A nanobody against a Halobacteriales GNAT acetyltransferase

The target is a GNAT family acetyltransferase from Halobacteriales, possibly one domain of a larger protein. Its site combines loops with parts of neighbouring strands and helices.

Target sequence: MTTVRSATPGEYPAVRSILNAAMLTVPSGLLARGSVLVACDDDRILGGLVLVGDSIEAVAVRPGRRGQGLGTALIERAAARRPRLRAGFDPSVRPFYDSLGFDITCDDGRCEGVLDAG

Starting nanobody: EVQLVESGGGLVQPGGSLTLSCAASGFTVSDYVMAWYRQAPGKKRELVAAILTDGNTYYMDSVKGRFTISRDNAKNSVYLQMNSLRAEDTAVYYCARPDNLLGNNFSWGQGTLVTVSS

The two are predicted to dock like this:
């Protein structure tokens, strides 16, 4: 059964590993100053999301046909905790954020999305 | 090693058609968002089309109705069918794989040139 929950500090190395494998740079201290969510199947971590304030600073899932579903679950859990979410992303992944109901503005090859979790 | 190899570019008259192919190795194309970008001389690289892991597609406005992105999972390949070509479609076309859900890192092909001219 896949669940989404806050990561424990002992899980931060596994979260960093997943984010790094998805070519997301994880600055020193990001996990400590952010809210970290994990998508898990039992004790196996399948994805992670780092939220700093209302901004999604990193989000990645293990590759697979269910990967966008895990990403959706992570973002929906983050939205349950915040009245507003923000994300910056490339236009090629815009349809994922569209499907989640983000209000999206794109300019010069960069997109910004806002989700009001009301 | 992730590799993307484009083919199918060439010289075509306005109103003509071309099919671009992208052969992928080192990963399974159905596990990732896959995209076609293009870069015309003197312009920035821009997104043309994307296909999500669930098969949903996205197109830039200027190509919608004329271009079709698709994939063949058995051949681990992605295609761009280009119809009703115009001079403005002249560009180097690149196959790309976003590496995460923010799309802030990509694996790129080498590109294939499409020239639309009388």
């Amino acid at each position: 059964m896949t669940t989404v929950r806050s990561a424990t500090p002992g899980e931060y190395p596994a979260v960093r590993s997943i984010l790094n494998a998805a070519m997301l740079t994880v600055p020193s201290g990001l996990l400590a100053r952010g809210s970290v969510l994990v998508a898990c199947d039992d004790d196996r971590i399948l994805g992670g999301l780092v939220l700093v304030g209302d901004s999604i600073e990193a989000v990645a899932v293990r590759p697979g046909r269910r990967g966008q579903g895990l990403g959706t679950a992570l973002i929906e859990r983050a939205a349950a905790r915040r009245p507003r979410l923000r994300a910056g992303f490339d236009p090629s992944v815009r349809p994922f954020y569209d499907s989640l109901g983000f209000d999206i503005t794109c300019d010069d090859g960069r997109c910004e999305g806002v989700l009001d979790a009301g | 090693e992730v590799q993307l190899v484009e083919s199918g570019g060439g010289l075509v008259q306005p109103g003509g058609s071309l099919t671009l192919s992208c052969a992928a190795s080192g990963f399974t194309v159905s596990d990732y968002v896959m995209a076609w970008y293009r870069q015309a001389p003197g312009k920035k690289r821009e997104l043309v089309a994307a296909i999500l892991t669930d098969g949903n597609t996205y197109y830039m406005d200027s190509v919608k109705g004329r271009f079709t992105i698709s994939r063949d999972n058995a051949k681990n390949s992605v295609y761009l069918q280009m119809n009703s070509l115009r001079a403005e479609d002249t560009a180097v076309y690149y196959c790309a794989r976003p590496d995460n859900l923010l799309g802030n890192n990509f694996s790129w092909g080498q590109g294939t040139l499409v020239t639309v001219s009388s």

All structures and binding effects here are computed, not measured. Numbering is sequential along each chain and follows no antibody scheme.

At the start, the binder's CDR3 rests Leu101 and Leu102 against target Val59, CDR1 meets target Pro63 and Gly64, and CDR2 covers target Gln68 and Pro95. Each mutant is made from, and compared with, the working design, meaning the best so far.

All told, the Y58F and L101I mutant is predicted to bind much more weakly. Binder Tyr58 originally lies on target Pro95, while Leu101 contacts target Val59 and Phe96 and hydrogen-bonds through its backbone to target Tyr97. The mutant has no reliable pose, so the lost hydroxyl, the shifted branch point or both could be responsible.

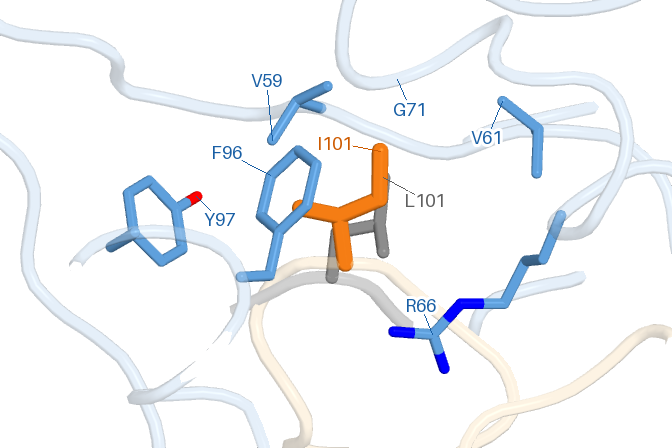
L101I, with the old side chain gray, the new one orange and target residues, including Val59, Phe96 and Tyr97, blue. These views use one predicted model apiece and draw its polar contacts as dashes; the text counts only contacts that most of the models share.

The predicted outcome for F106R is a large loss. Binder Phe106, in CDR3, lies against target Asp90. Arginine could in principle pair with that carboxylate, but no dependable complex emerges to explain the result.

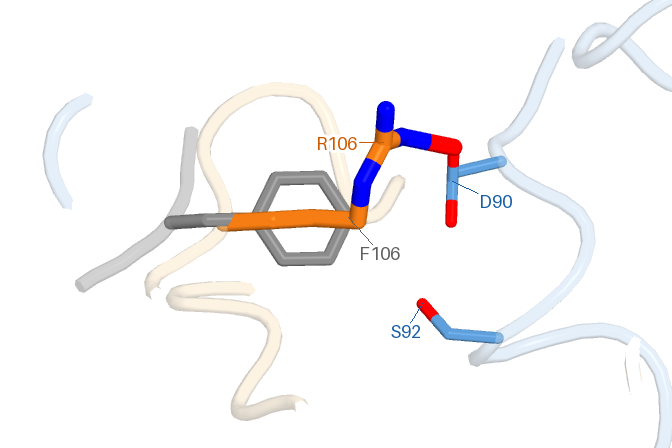
F106R beside target Asp90 and Ser92.

With Y58N, the binder is a stronger predicted hit. The smaller CDR2 side chain still touches target Pro95 and adds a hydrogen bond to the backbone of target Pro91, plausibly the source of the gain. Binder Ala50 and Asp54 pick up target Ser92 and Gln68, respectively, while binder Tyr37 loses its bond to that serine. Y58N is carried forward.

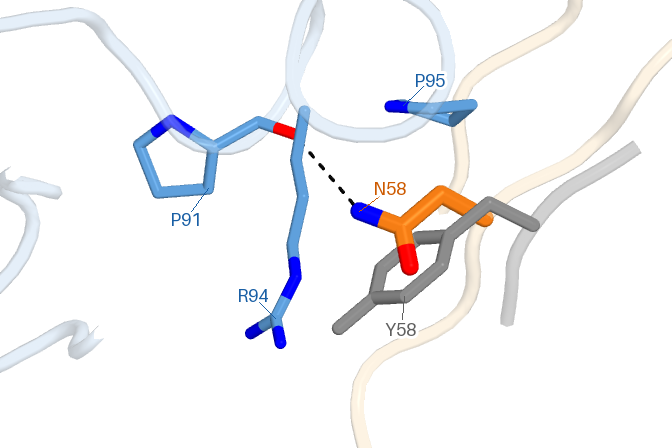
Y58N beside target Pro91, Arg94 and Pro95.

Checked in silico, A35S with T57R looks like a large downgrade. Binder residue 35, in CDR1, only grazes target Ser92 either way, and Arg57, in CDR2, loses threonine's faint contact with target Pro95 without finding a steady partner. Binder Leu52 and Asp54 release target Gln68, which may outweigh new backbone bonds elsewhere. Neither mutation can be blamed alone.

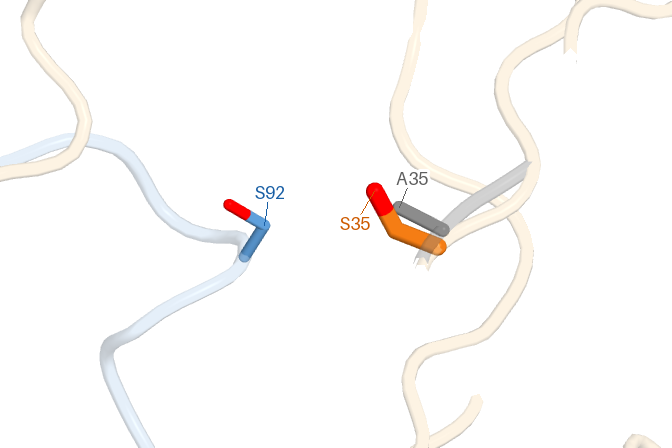
A35S beside target Ser92.

Modelling suggests that N105G greatly loosens binding. Binder Asn105, in CDR3, leans on target Met23. Glycine removes that side chain and frees the backbone, but without a trustworthy pose the cause stays open.

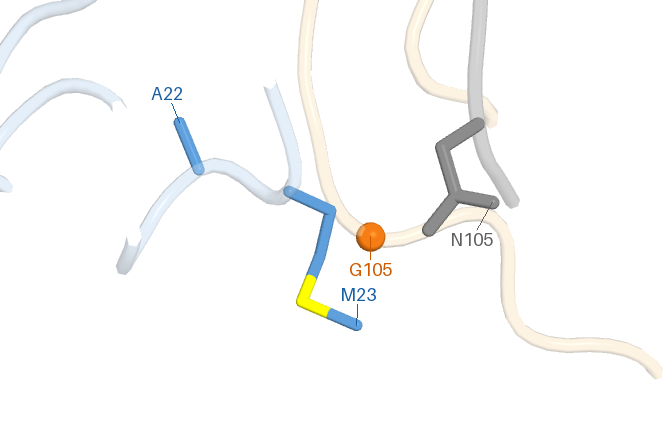
N105G laid onto the earlier design's pose, beside target Ala22 and Met23.

P98I likely makes a better binder, by prediction. In the working design, CDR3's Pro98 only brushes target Ser92 and Val93, whereas isoleucine settles against the serine. Its branched side chain may fill the space better than the proline ring. P98I joins the working design.

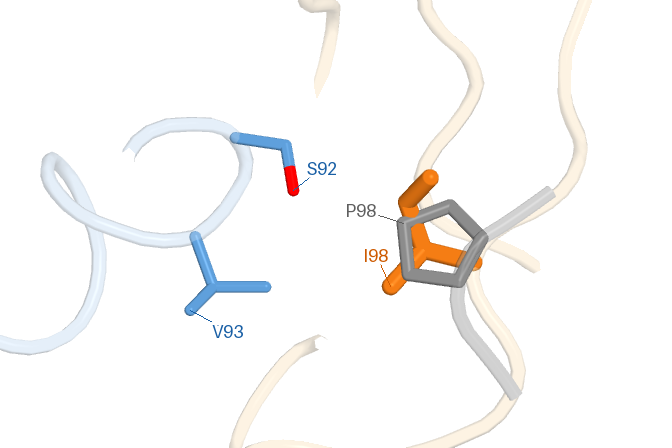
P98I beside target Ser92 and Val93.

Overall, the V33Y and L102K mutant is predicted to bind more weakly. In CDR1, Tyr33 keeps valine's contact with target Val93 and adds target Phe96. Binder Lys102 retains leucine's packing against target Val59 and backbone bond to target Asp90, adding bonds to the backbone of target Ile56 and Gly88. The extra contacts do not explain the loss, though burying a charge or fitting a larger ring could be costly.

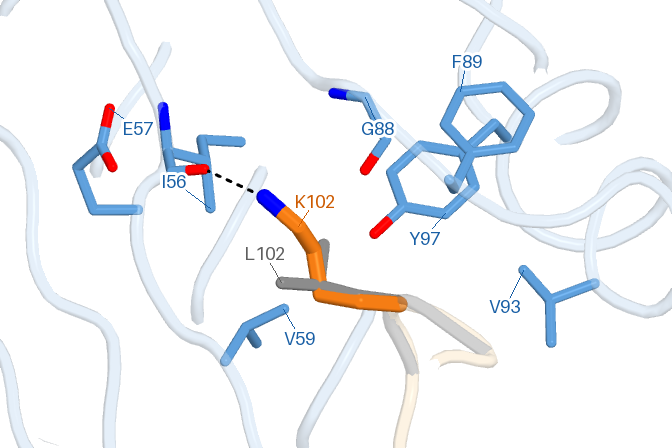
L102K among target Ile56, Val59, Gly88 and their neighbours.

Against the working design, the computed outcome for I98L is a loss. Both isomers rest on target Ser92, so the contacts do not distinguish them. Isoleucine's branching next to the backbone may suit the loop better.

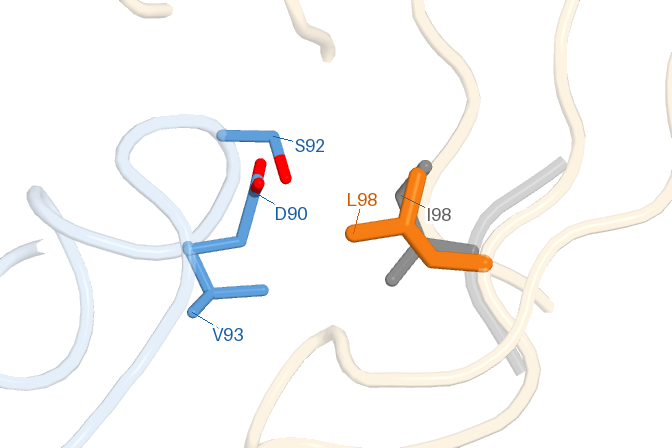
I98L beside target Asp90, Ser92 and Val93.

The binder with I98N is a far weaker predicted hit. A polar amide replaces the hydrocarbon against target Ser92, and the nanobody can no longer be placed with confidence. Taken with proline and leucine, this suggests that both shape and hydrophobicity matter here.

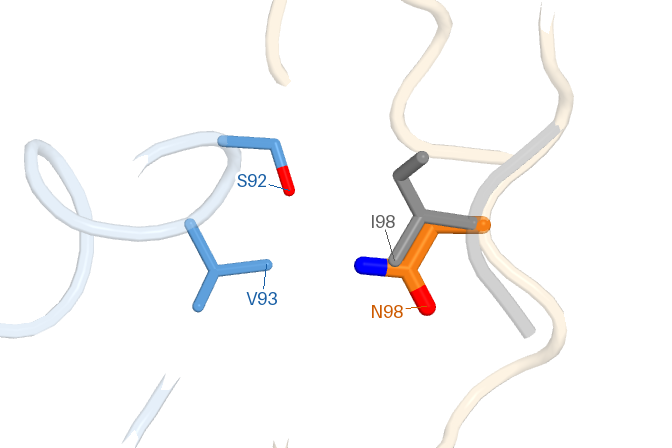
I98N laid onto the earlier design's pose, beside target Ser92 and Val93.

In silico, N105G with F106K looks like an upgrade. Binder Lys106 forms a salt bridge with target Asp90, where phenylalanine merely packed, while Gly105 keeps little of asparagine's contact with target Met23. Binder Asp99 gains contact with target Ala22 and a backbone bond to target Arg66, and binder Leu101 pairs backbones with target Val59.

Perhaps glycine lets CDR3 settle around the new charge pair. It fared badly alone, but that was before Ile98 arrived, and lysine is not tested separately, so neither mutation takes sole credit. Both are carried forward.

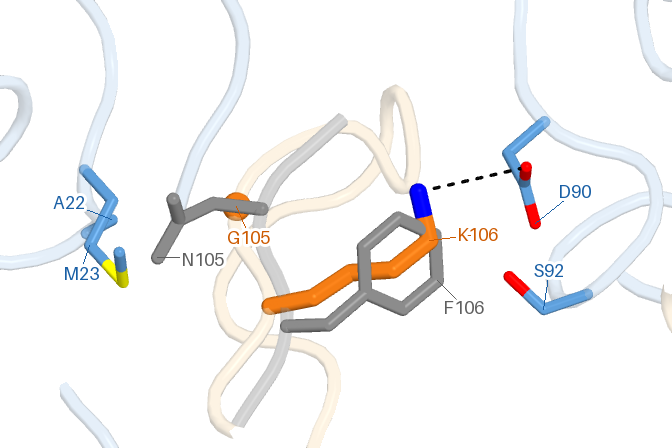
F106K and N105G beside target Ala22, Met23, Asp90 and Ser92.

The modelled complex suggests that N100D leaves binding about unchanged. This CDR3 residue stays against target Leu24 but loses its hydrogen bond to the backbone of target Ala22, as expected when the amide donor goes. New contacts may compensate: binder Leu102 reaches target Ile56 and Phe89, and binder Asn104 bonds to target Arg110. The working design keeps Asn100.

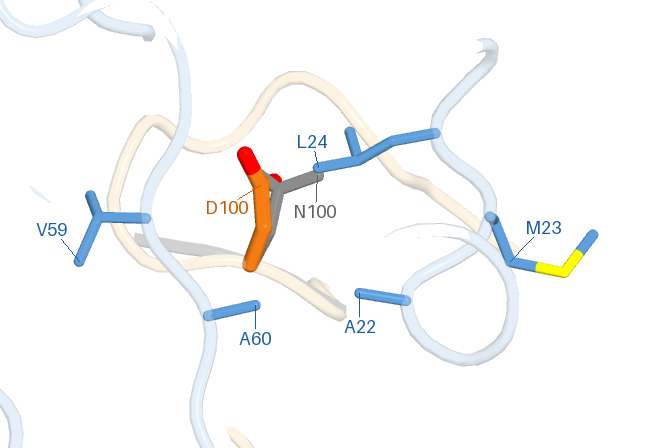
N100D near target Ala22, Met23 and Leu24.

D31N is predicted to be on par with the working design. Either CDR1 side chain lies against target Pro63, so the charge appears to matter little. The mutation is not kept.

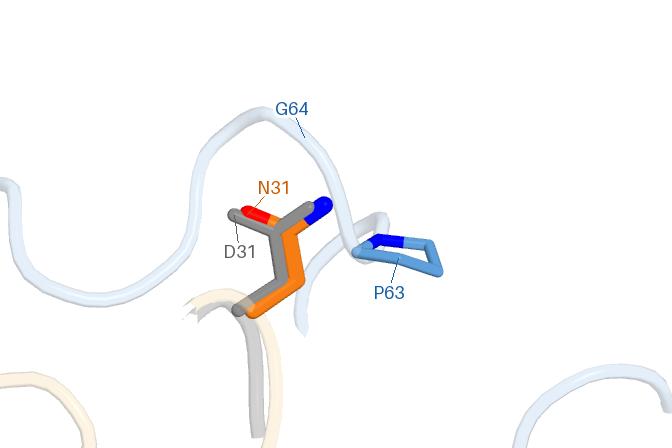
D31N beside target Pro63 and Gly64.

Taken together, N58Y and G105K are predicted to weaken binding. Binder Tyr58 lies on target Arg94 and Pro95 but gives up asparagine's bond to target Pro91. Binder Lys105 contacts target Met23 more fully than glycine does, while binder Asp99 loses target Ala22 and Arg66. Despite new contacts with target Gly64 and Gln68, the result fits the earlier preference for asparagine at 58, though either mutation could contribute.

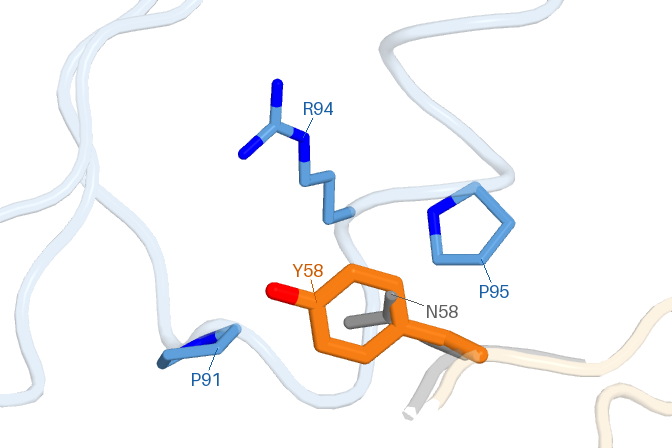
N58Y beside target Pro91, Arg94 and Pro95.

For K106Y, the predicted outcome is a wash. Tyrosine replaces the salt bridge to target Asp90 with a hydrogen bond, suggesting that a neutral donor can serve this carboxylate too. Some contacts with target Met23 and Arg66 disappear, and one with target Gly64 appears. The working design keeps Lys106.

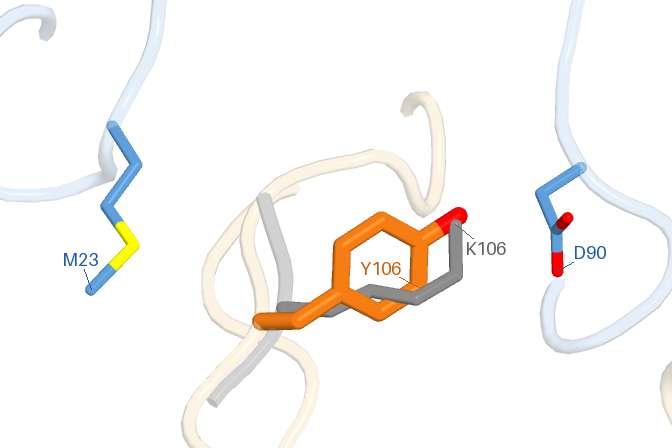
K106Y beside target Met23 and Asp90.

With Y32D, the binder is a weaker predicted hit. The CDR1 tyrosine lies against target Pro63 and Arg66, and aspartate trades that packing for a salt bridge to the arginine. That same arginine now sits close to binder Arg97, so repulsion and lost ring surface may outweigh the new pair.

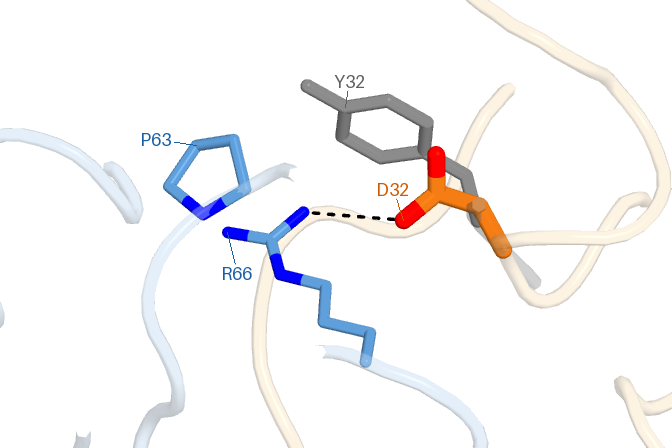
Y32D beside target Pro63 and Arg66.

Checked computationally, N104K looks like a wash. Binder Asn104, in CDR3, only skims target Met23 and Leu24, and lysine adds equally faint contacts with target Ala22 and Gly88. The position seems peripheral, and the mutation is not kept.

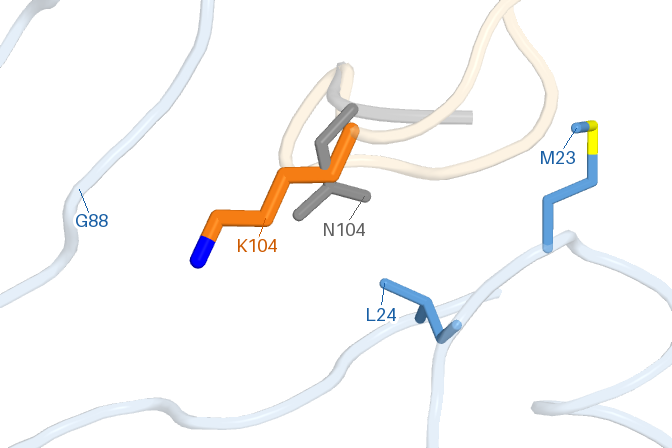
N104K near target Met23, Leu24 and Gly88.

The best design overall carries Y58N, P98I, N105G and F106K. It is predicted to bind far better than the start, with a confidently modelled interface.

Final sequence: EVQLVESGGGLVQPGGSLTLSCAASGFTVSDYVMAWYRQAPGKKRELVAAILTDGNTNYMDSVKGRFTISRDNAKNSVYLQMNSLRAEDTAVYYCARIDNLLGNGKSWGQGTLVTVSS

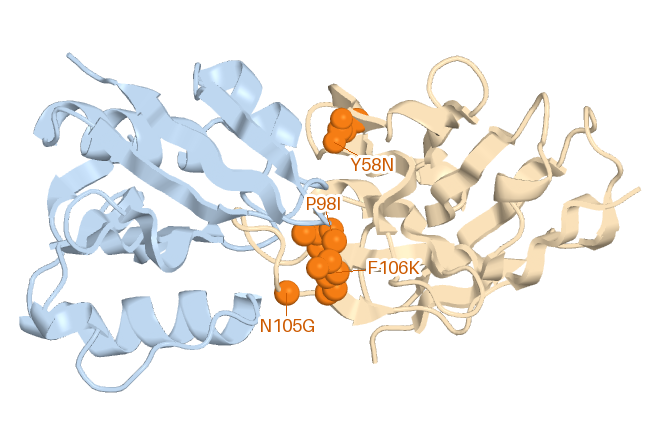
The final complex, with the target pale blue, the binder pale orange and side chains that differ from the start as orange spheres.

The predictions favor an interface centred on CDR3, with leucines at binder positions 101 and 102 covering target Val59 and pairing backbones with target Val59 and Asp90. They favor isoleucine at 98 against target Ser92, and lysine or tyrosine at 106 to bond with target Asp90, both in the company of binder Gly105. On the flanks, they prefer asparagine at 58 for the backbone of target Pro91 and tyrosine at 32 over target Pro63 and Arg66. Binder positions 31, 100 and 104 tolerate the polar swaps tried.

They disfavor leucine and especially asparagine at 98, aspartate at 32, and, in the Pro98 backgrounds tested, F106R or N105G alone. The pairs Y58F with L101I, A35S with T57R, V33Y with L102K, and N58Y with G105K also fare poorly. On this target, an added contact or salt bridge does not by itself promise better predicted binding.